Designing an antibody against a Bacillales peptidase A2 domain protein

Let's begin with an isoleucine, flanked by glycines on a loop where both chains of our antibody reach it. It belongs to our target, a peptidase A2 domain-containing protein from Bacillales. Every structure and binding effect we discuss is computed, and none is measured.

Here is the target: MDIHYDGNLLTVELTVQYRSQSMKISDVIVDTGSSHTVFSPDVLEKIGVTYENGDPVYEAYGIGGTVPFYTKILDEIIIDSLRLERVEVDVGMLPKSHQGLLGLDILQANGFVVDLDKLELRLPESIS

And here is the starting antibody Fv: VH: QVQLVQSGAEVKKPGSSVKVSCKASGYNFKDDSMHWVRQAPGQGLEWMGEIFPFINFPDYNQRFKGRVTITADESTSTAYMELSSLRSEDTAVYYCARVPIFEENLDDIWGQGTLVTVSS VL: DIVMTQTPLSLSVTPGQPASISCRSSQSLLNDDGDNMLHWYLQKPGQSPQLLIYEASNLESGVPDRFSGSGSGTDFTLKISRVEAEDVGVYYCMQVFTPPKTFGQGTKLEIK

The predicted pose of the binder on its target:
Amino acid sequence: MDIHYDGNLLTVELTVQYRSQSMKISDVIVDTGSSHTVFSPDVLEKIGVTYENGDPVYEAYGIGGTVPFYTKILDEIIIDSLRLERVEVDVGMLPKSHQGLLGLDILQANGFVVDLDKLELRLPESIS
Amino acid sequence: QVQLVQSGAEVKKPGSSVKVSCKASGYNFKDDSMHWVRQAPGQGLEWMGEIFPFINFPDYNQRFKGRVTITADESTSTAYMELSSLRSEDTAVYYCARVPIFEENLDDIWGQGTLVTVSS
Amino acid sequence: DIVMTQTPLSLSVTPGQPASISCRSSQSLLNDDGDNMLHWYLQKPGQSPQLLIYEASNLESGVPDRFSGSGSGTDFTLKISRVEAEDVGVYYCMQVFTPPKTFGQGTKLEIK
């Protein structure tokens, strides 16, 4: 799939599904410096994802102190031709109103190739 | 364009409660934290607590010992701070503040302040 | 609770001269990411506080570059290279490392 490069950040579009709702998220940062995939709360709220009692809560550092985020299991994430089911993601505030971060928990675990010459995010070719 | 507008000044009796509102506009209320800070006359600043609206989870300064309740209403983009069992030493200007989380566009915005006077 | 100690508590400066304000914390404010969780605020007469410097050394947007912050761990300094009349007010340092978040006592800056 194509990577959009704005001179600073690499972004991709992916599709998420939660229960009976699905949406495309177009401003997802390809972030090899993050161990976790994170989505903005106002984005995921559009498909009914909200904090519920018992959801795991974690903290990260922000300028004003520690900032909470919670963990949700999405039914599906679609990235190019890859369809991932029951995917754990974090939900929390992101800088500059970015909609998501695609982290190593997905990129490395699935062997994605980030091609900066072609500006592509792709899976390795399989030959059976 | 980003604004925090607080409710007006109040005069209260000892032992009563006050609830100060803070209405946000010009930004996405869910995407930031809201702090409450007070300042007694001629004194410094004192942090009372904060709330992150998207998780609706307040954190309080323990010196208020459960007298403070901070809430957020996302549908009206309004935060509230309620202080109960008022004493004369609670006379202060009460501020709400949006404290930046990230480095970009650090619009650190404070409300205009709400004077609460506690007197017999 | 982290105690924040500012010195001096009051300072009178001739316009055009430098000013320096010290802030010391009772414990390190350096987080695991290597950031100092300390901010500087200015409260001008009759106004709400405003952020000047975040994370010890970074200028807030719109703040003149005659302001600077330095220090790490427990010792921090705010400097004004050339004081102007509009700089009058009370300066506060604030730690945001751990709740309860705490302020220094304030430093009142006046013009001679």

I mark the antibody's heavy and light chains H: and L:, and leave target residues unprefixed. Numbering runs sequentially along each chain. Our isoleucine is Ile63, and its loop lies between CDR-H3 and the light chain. Nearby, CDR-H2 covers a hydrophobic patch including Pro41, Pro68, Tyr70 and Met93, while CDR-H1 faces the acidic Asp42 and Glu45.

Trial 1. We start with H:F52M and H:F102V. H:Phe52 rests against Val67, Pro68 and Met93, and H:Phe102 against Met93, Leu94 and Pro95. If the binder undergoes these mutations, its complex is predicted to form far less readily, so we keep the starting design. No reliable bound structure emerges. Removing both rings around Met93 may cost too much packing, but we cannot separate their effects.

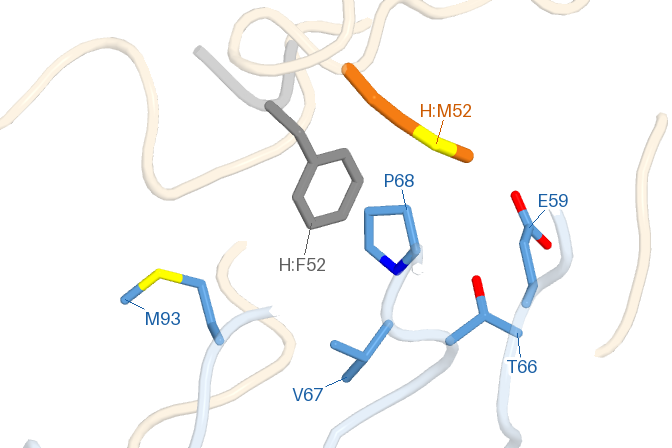
Here is H:F52M, with the old side chain gray, the new one orange, and target residues including Val67, Pro68 and Met93 blue. These views use one predicted model apiece and draw its polar contacts as dashes; the discussion ignores those that don't recur across predictions.

Trial 2. Next comes H:F57L, at a CDR-H2 phenylalanine with no lasting target contact. For this variant, predicted binding improves, and it becomes the best design so far. The leucine meets Tyr51, and H:Val99 now touches Gly64. A smaller, branched side chain probably settles against Tyr51 more easily than the rigid ring does.

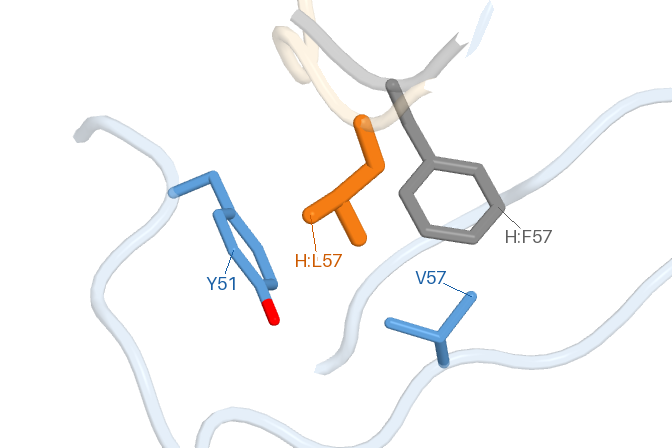
We see H:F57L beside the target's Tyr51 and Val57.

Trial 3. Now we combine H:F52Y, H:I101V, L:D33I and L:V96P. H:Phe52 currently touches Val67 and Pro68, while H:Ile101 touches Val67 and Met93 and makes a backbone hydrogen bond with Ile63. L:Asp33 grazes Tyr61, and L:Val96 lies against Gly64 and Gly65. The predicted effect, judged against the best design so far, is a reduction in binding, so we drop the set. The tyrosine hydrogen-bonds to Thr66's backbone and reaches Met93, the new valine and proline preserve their positions' contacts, and L:Phe97 meets Tyr61. However, L:Ile33 leaves Tyr61, H:Val99 leaves Gly64, and L:Met37 leaves Gly65. These mixed changes don't clearly explain the result.

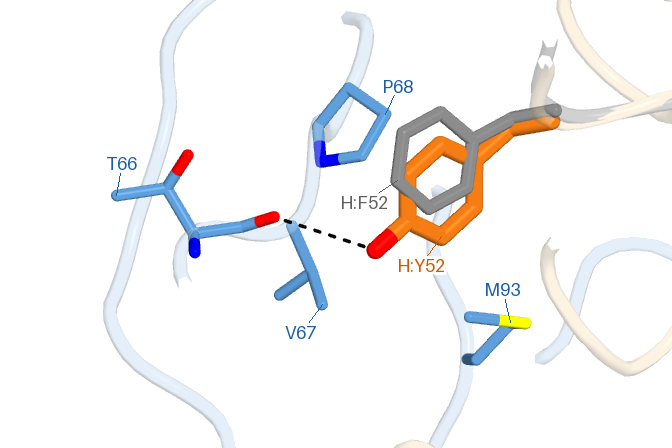
This is H:F52Y with Thr66, Val67, Pro68 and Met93.

Trial 4. Consider H:I101T, H:L106S, L:N31V and L:V96T. H:Ile101 and L:Val96 have the contacts we just saw, H:Leu106 brushes Ile63, and L:Asn31 sits against Tyr61. With these mutations, the complex is expected to form about as readily, and we don't keep them. H:Thr101 retains the backbone bond and Val67 but loses Met93, H:Ser106 makes no stable contact, and light-chain packing on Gly65 is lost. Meanwhile, L:Val31 stays on Tyr61, joined by L:Met37 and L:Phe97. Gains around that tyrosine may offset the losses.

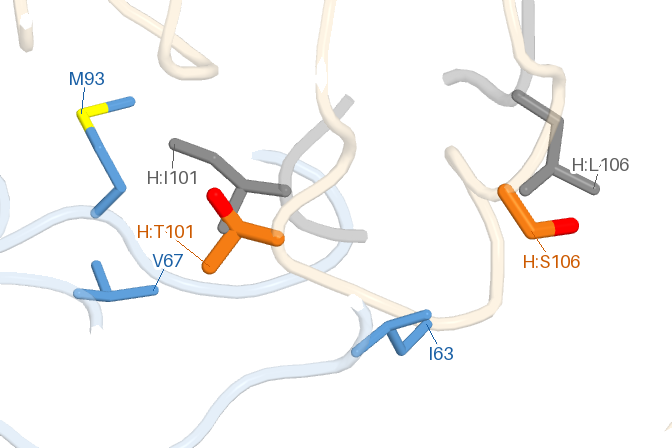
H:I101T and H:L106S appear with Ile63, Val67 and Met93.

Trial 5. Both H:V99Q and L:K101N concern Gly64: H:Val99 touches it, and L:Lys101 hydrogen-bonds to its backbone. For this variant, modelled binding persists essentially unchanged, and we leave the pair behind. The glutamine still touches Gly64, while the asparagine loses contact. That suggests the lysine's bond is dispensable, unless the glutamine compensates.

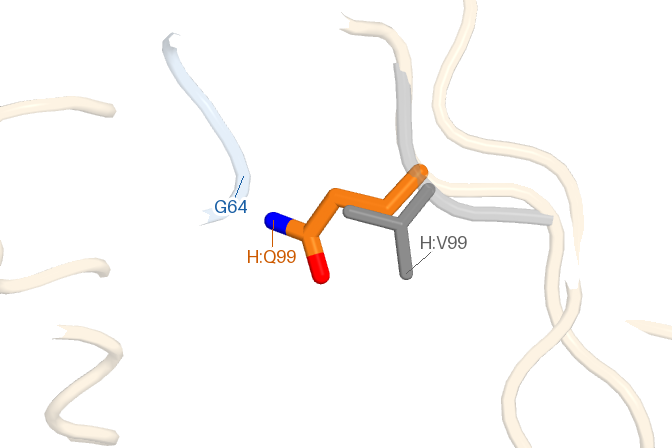
Here is H:V99Q next to Gly64.

Trial 6. Now take H:F54W and L:T98Q. H:Phe54, in CDR-H2, covers Pro41, Pro68, Tyr70, Gly92 and Met93, whereas L:Thr98, in CDR-L3, has no regular partner on the target. The computed effect on binding is an improvement, and we carry both forward. Tryptophan touches the same residues, the glutamine stays off the target, and H:Pro100 loses its backbone bond with Gly64. The larger ring plausibly fills this hydrophobic patch better, although neither mutation is tested alone.

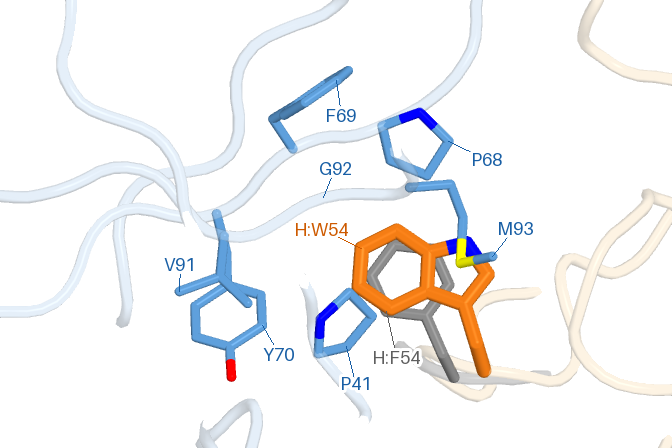
We see H:F54W among target residues including Pro41, Pro68, Tyr70, Gly92 and Met93.

Trial 7. H:N105D adds a negative charge at a CDR-H3 position with no consistent target contact. If the binder undergoes this mutation, its complex is predicted to form about as readily, so the asparagine stays. The aspartate finds no partner either, which probably explains the indifference.

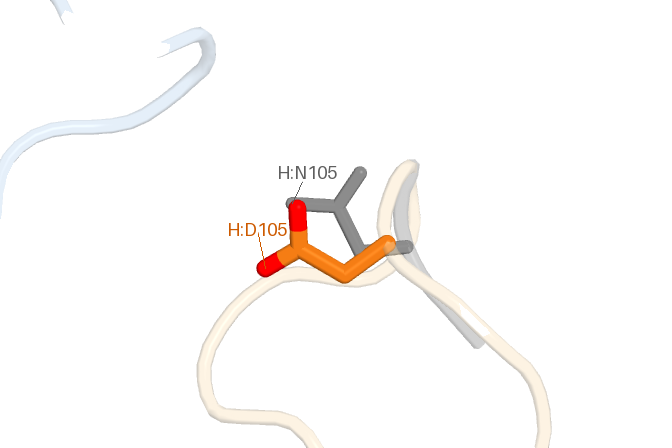
This is H:N105D, with no target residue near enough to draw.

Trial 8. We next combine H:I55Y, H:L57F, H:E104W and L:K101Y. H:Ile55 touches Tyr51, Pro68 and Tyr70, and H:Leu57 touches Tyr51 and Val57. H:Glu104 rests on Pro95, and L:Lys101 bonds to Gly64. For this variant, predicted binding deteriorates sharply, and we discard it. There is no trustworthy complex to inspect. Crowding from so many aromatic rings is one possibility, and undoing the mutation from trial 2 may contribute.

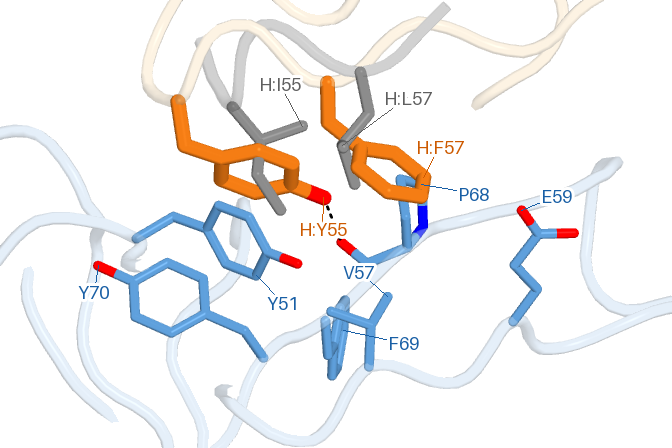
H:I55Y and H:L57F appear with target residues including Tyr51, Val57, Pro68 and Tyr70.

Trial 9. What about H:W54L with H:F102V? The tryptophan spans the hydrophobic patch, and the phenylalanine lies along Met93, Leu94 and Pro95. Judged against the best design so far, the expected effect is a large reduction in binding, so neither stays. The valine keeps the phenylalanine's partners, but the leucine holds only Pro41 and Tyr70. Among other shifts, H:Lys30 loses its salt bridge to Asp42. I suspect the poorer coverage of the patch, though the smaller valine may also matter.

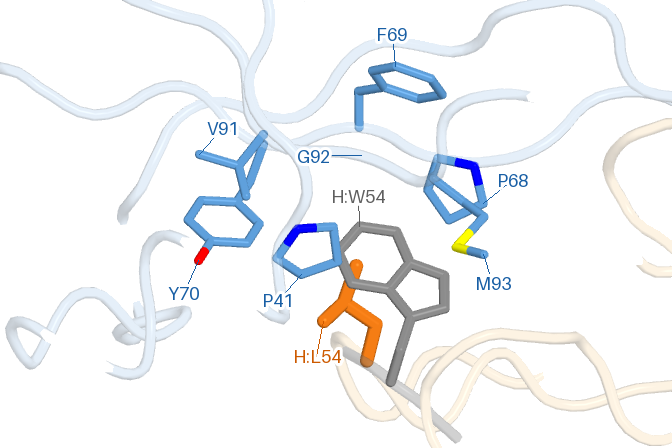
Here is H:W54L, with Pro41, Pro68, Tyr70 and Met93 among the residues drawn.

Trial 10. This time H:W54L comes with H:F102E, replacing the same rings on either side of Met93. With this pair, the complex is predicted to form far less readily, and we move on without it. Leucine again holds only Pro41 and Tyr70, and the salt bridge to Asp42 again disappears. Glutamate touches Met93 and Pro95 but misses Leu94. A charge probably suits that nonpolar stretch poorly, but the shared leucine could account for both results.

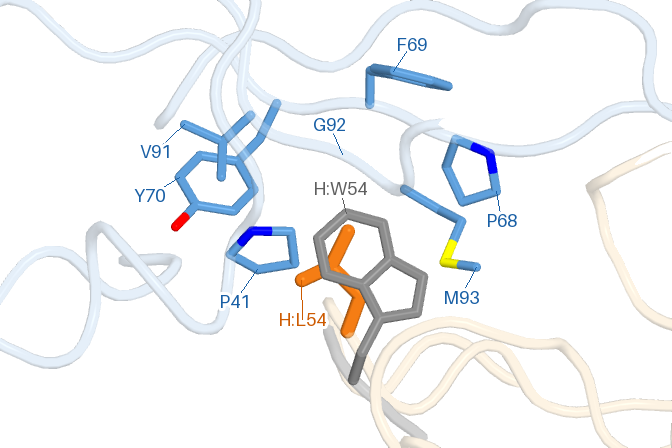
We see H:W54L with the target surface around Pro41, Pro68, Tyr70 and Met93.

Trial 11. Let's turn to H:K30F and L:D33S. H:Lys30, in CDR-H1, forms salt bridges with Asp42 and Glu45, while L:Asp33 just skims Tyr61. For this variant, computed binding deteriorates, so we keep neither. The phenylalanine lies against Pro41, Asp42 and Glu45, the serine still skims Tyr61, and H:Trp54 shifts its contacts. The likely cost is the salt bridges, since a neutral ring cannot balance those acidic side chains.

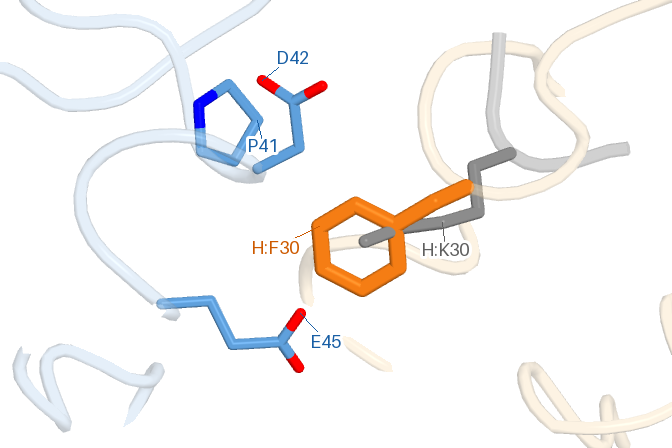
This is H:K30F beside Pro41, Asp42 and Glu45.

Trial 12. Within CDR-H3, we try H:V99A and H:I101L. The valine now only grazes Gly64, while the isoleucine bonds to Ile63's backbone and touches Val67 and Met93. The predicted effect on binding is a reduction, and the pair is dropped. Alanine loses contact, while leucine keeps the isoleucine's partners. Over in CDR-H2, H:Phe52 loses Val67, and H:Trp54 gains it while leaving Tyr70 and Gly92. The altered shapes may disturb that neighbouring loop's fit.

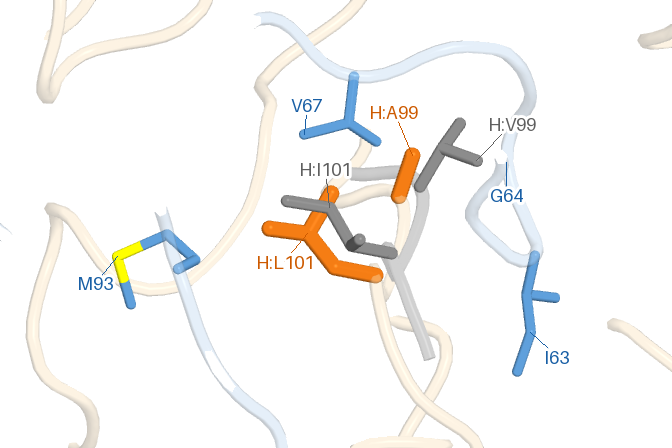
H:I101L and H:V99A appear with Ile63, Gly64, Val67 and Met93.

Trial 13. Here H:F102M alone replaces the ring lying along Met93, Leu94 and Pro95. If the binder undergoes this mutation, its complex is expected to form about as readily, so we retain phenylalanine. Methionine touches only Pro95. Ile63 gains L:Glu55 as a partner but loses other contacts, including the backbone bond with H:Ile101. These contacts don't explain the tolerance, but a ring here appears not to be essential.

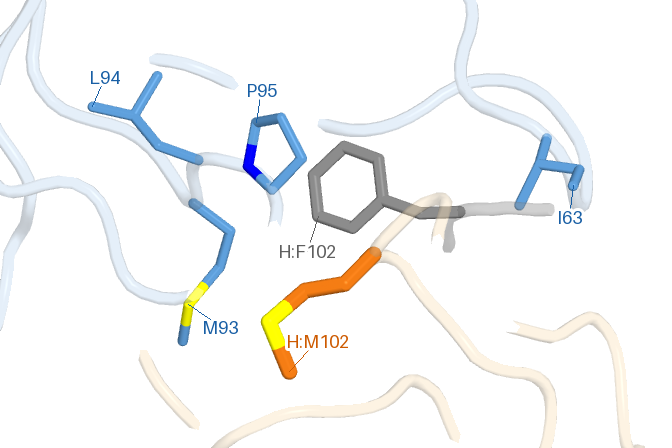
Here is H:F102M with Ile63, Met93, Leu94 and Pro95.

Trial 14. Now consider H:M34I, H:D108E, L:N31I and L:P99S. Of the original residues, only L:Asn31, in CDR-L1, consistently touches the target, at Tyr61. For this variant, predicted binding improves, and the whole set goes forward. L:Ile31 stays against Tyr61, L:Met37 joins it, and the backbone of L:Phe97 hydrogen-bonds to that tyrosine. Some contacts disappear, including L:Lys101's bond to Gly64. A more hydrophobic setting for Tyr61 may help, but similar contacts bring no net gain in trial 4, and the other mutations could act indirectly.

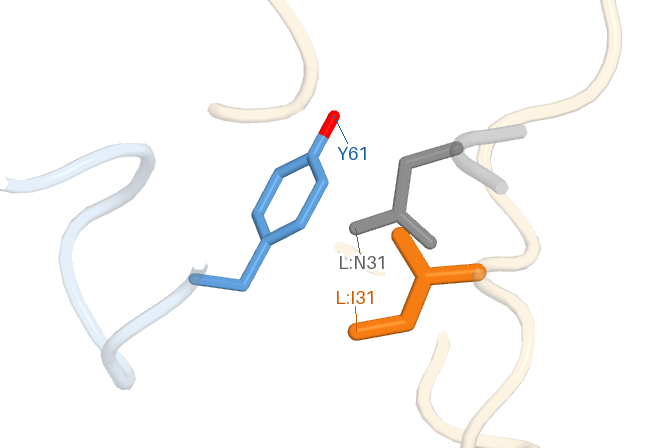
We see L:N31I next to Tyr61.

Trial 15. We apply H:W54L and H:F102E to this updated design, where the tryptophan still spans its patch and the phenylalanine touches Met93, Leu94 and Pro95. The modelled effect is a large reduction in binding, so both rings stay. Leucine reaches only Pro41 and Met93, and glutamate only Met93. H:Glu104 also loses its bond to Lys96's backbone, and H:Asp59 approaches the similarly charged Glu59. Lost hydrophobic packing again seems the likeliest cause.

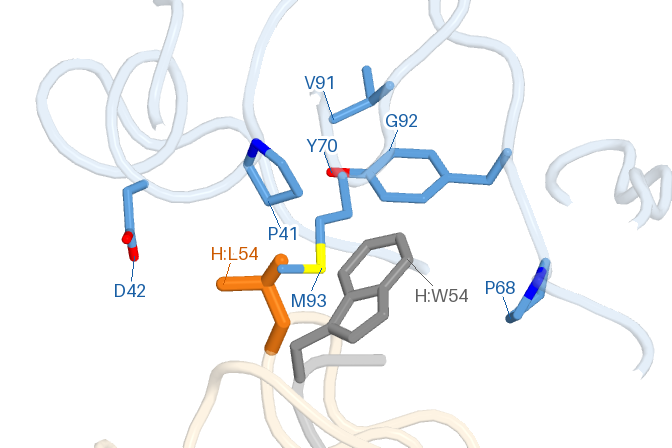
This is H:W54L amid target residues including Pro41, Pro68, Tyr70 and Met93.

Our best design overall is therefore the one from trial 14, carrying H:M34I, H:F54W, H:F57L, H:D108E, L:N31I, L:T98Q and L:P99S. It is predicted to bind far better than the starting antibody, and its interface is modelled with confidence.

Here is its sequence: VH: QVQLVQSGAEVKKPGSSVKVSCKASGYNFKDDSIHWVRQAPGQGLEWMGEIFPWINLPDYNQRFKGRVTITADESTSTAYMELSSLRSEDTAVYYCARVPIFEENLDEIWGQGTLVTVSS VL: DIVMTQTPLSLSVTPGQPASISCRSSQSLLIDDGDNMLHWYLQKPGQSPQLLIYEASNLESGVPDRFSGSGSGTDFTLKISRVEAEDVGVYYCMQVFQSPKTFGQGTKLEIK

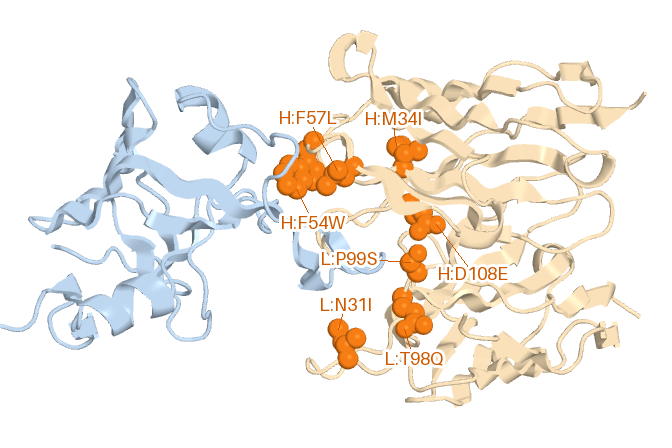
The whole final complex shows the target in pale blue and the binder in pale orange, with side chains that differ from the start as orange spheres.

So what does this target want? The predictions favor broad hydrophobic coverage from CDR-H2: a large ring, H:Trp54, across Pro41, Pro68, Tyr70, Gly92 and Met93, with H:Phe52 alongside and the aliphatic H:Ile55 and H:Leu57 against Tyr51. Only that leucine's benefit is shown in isolation. They also favor a positive H:Lys30 facing Asp42 and Glu45, the branched H:Ile101 against Val67 and Met93, and a sizeable nonpolar residue at H:102, where phenylalanine and methionine both serve. In the favored light chain, L:His39 bonds to Ile63's backbone, L:Val96 lies against the adjoining glycines, and L:Ile31, L:Met37 and L:Phe97 give Tyr61 hydrophobic company.

The warnings come from combined mutations, so take them cautiously. The predictions discourage shrinking H:Trp54 and H:Phe102 together, removing the rings at H:52 and H:102 together, trading the lysine's salt bridges for packing, and loading the interface with several new aromatic side chains at once.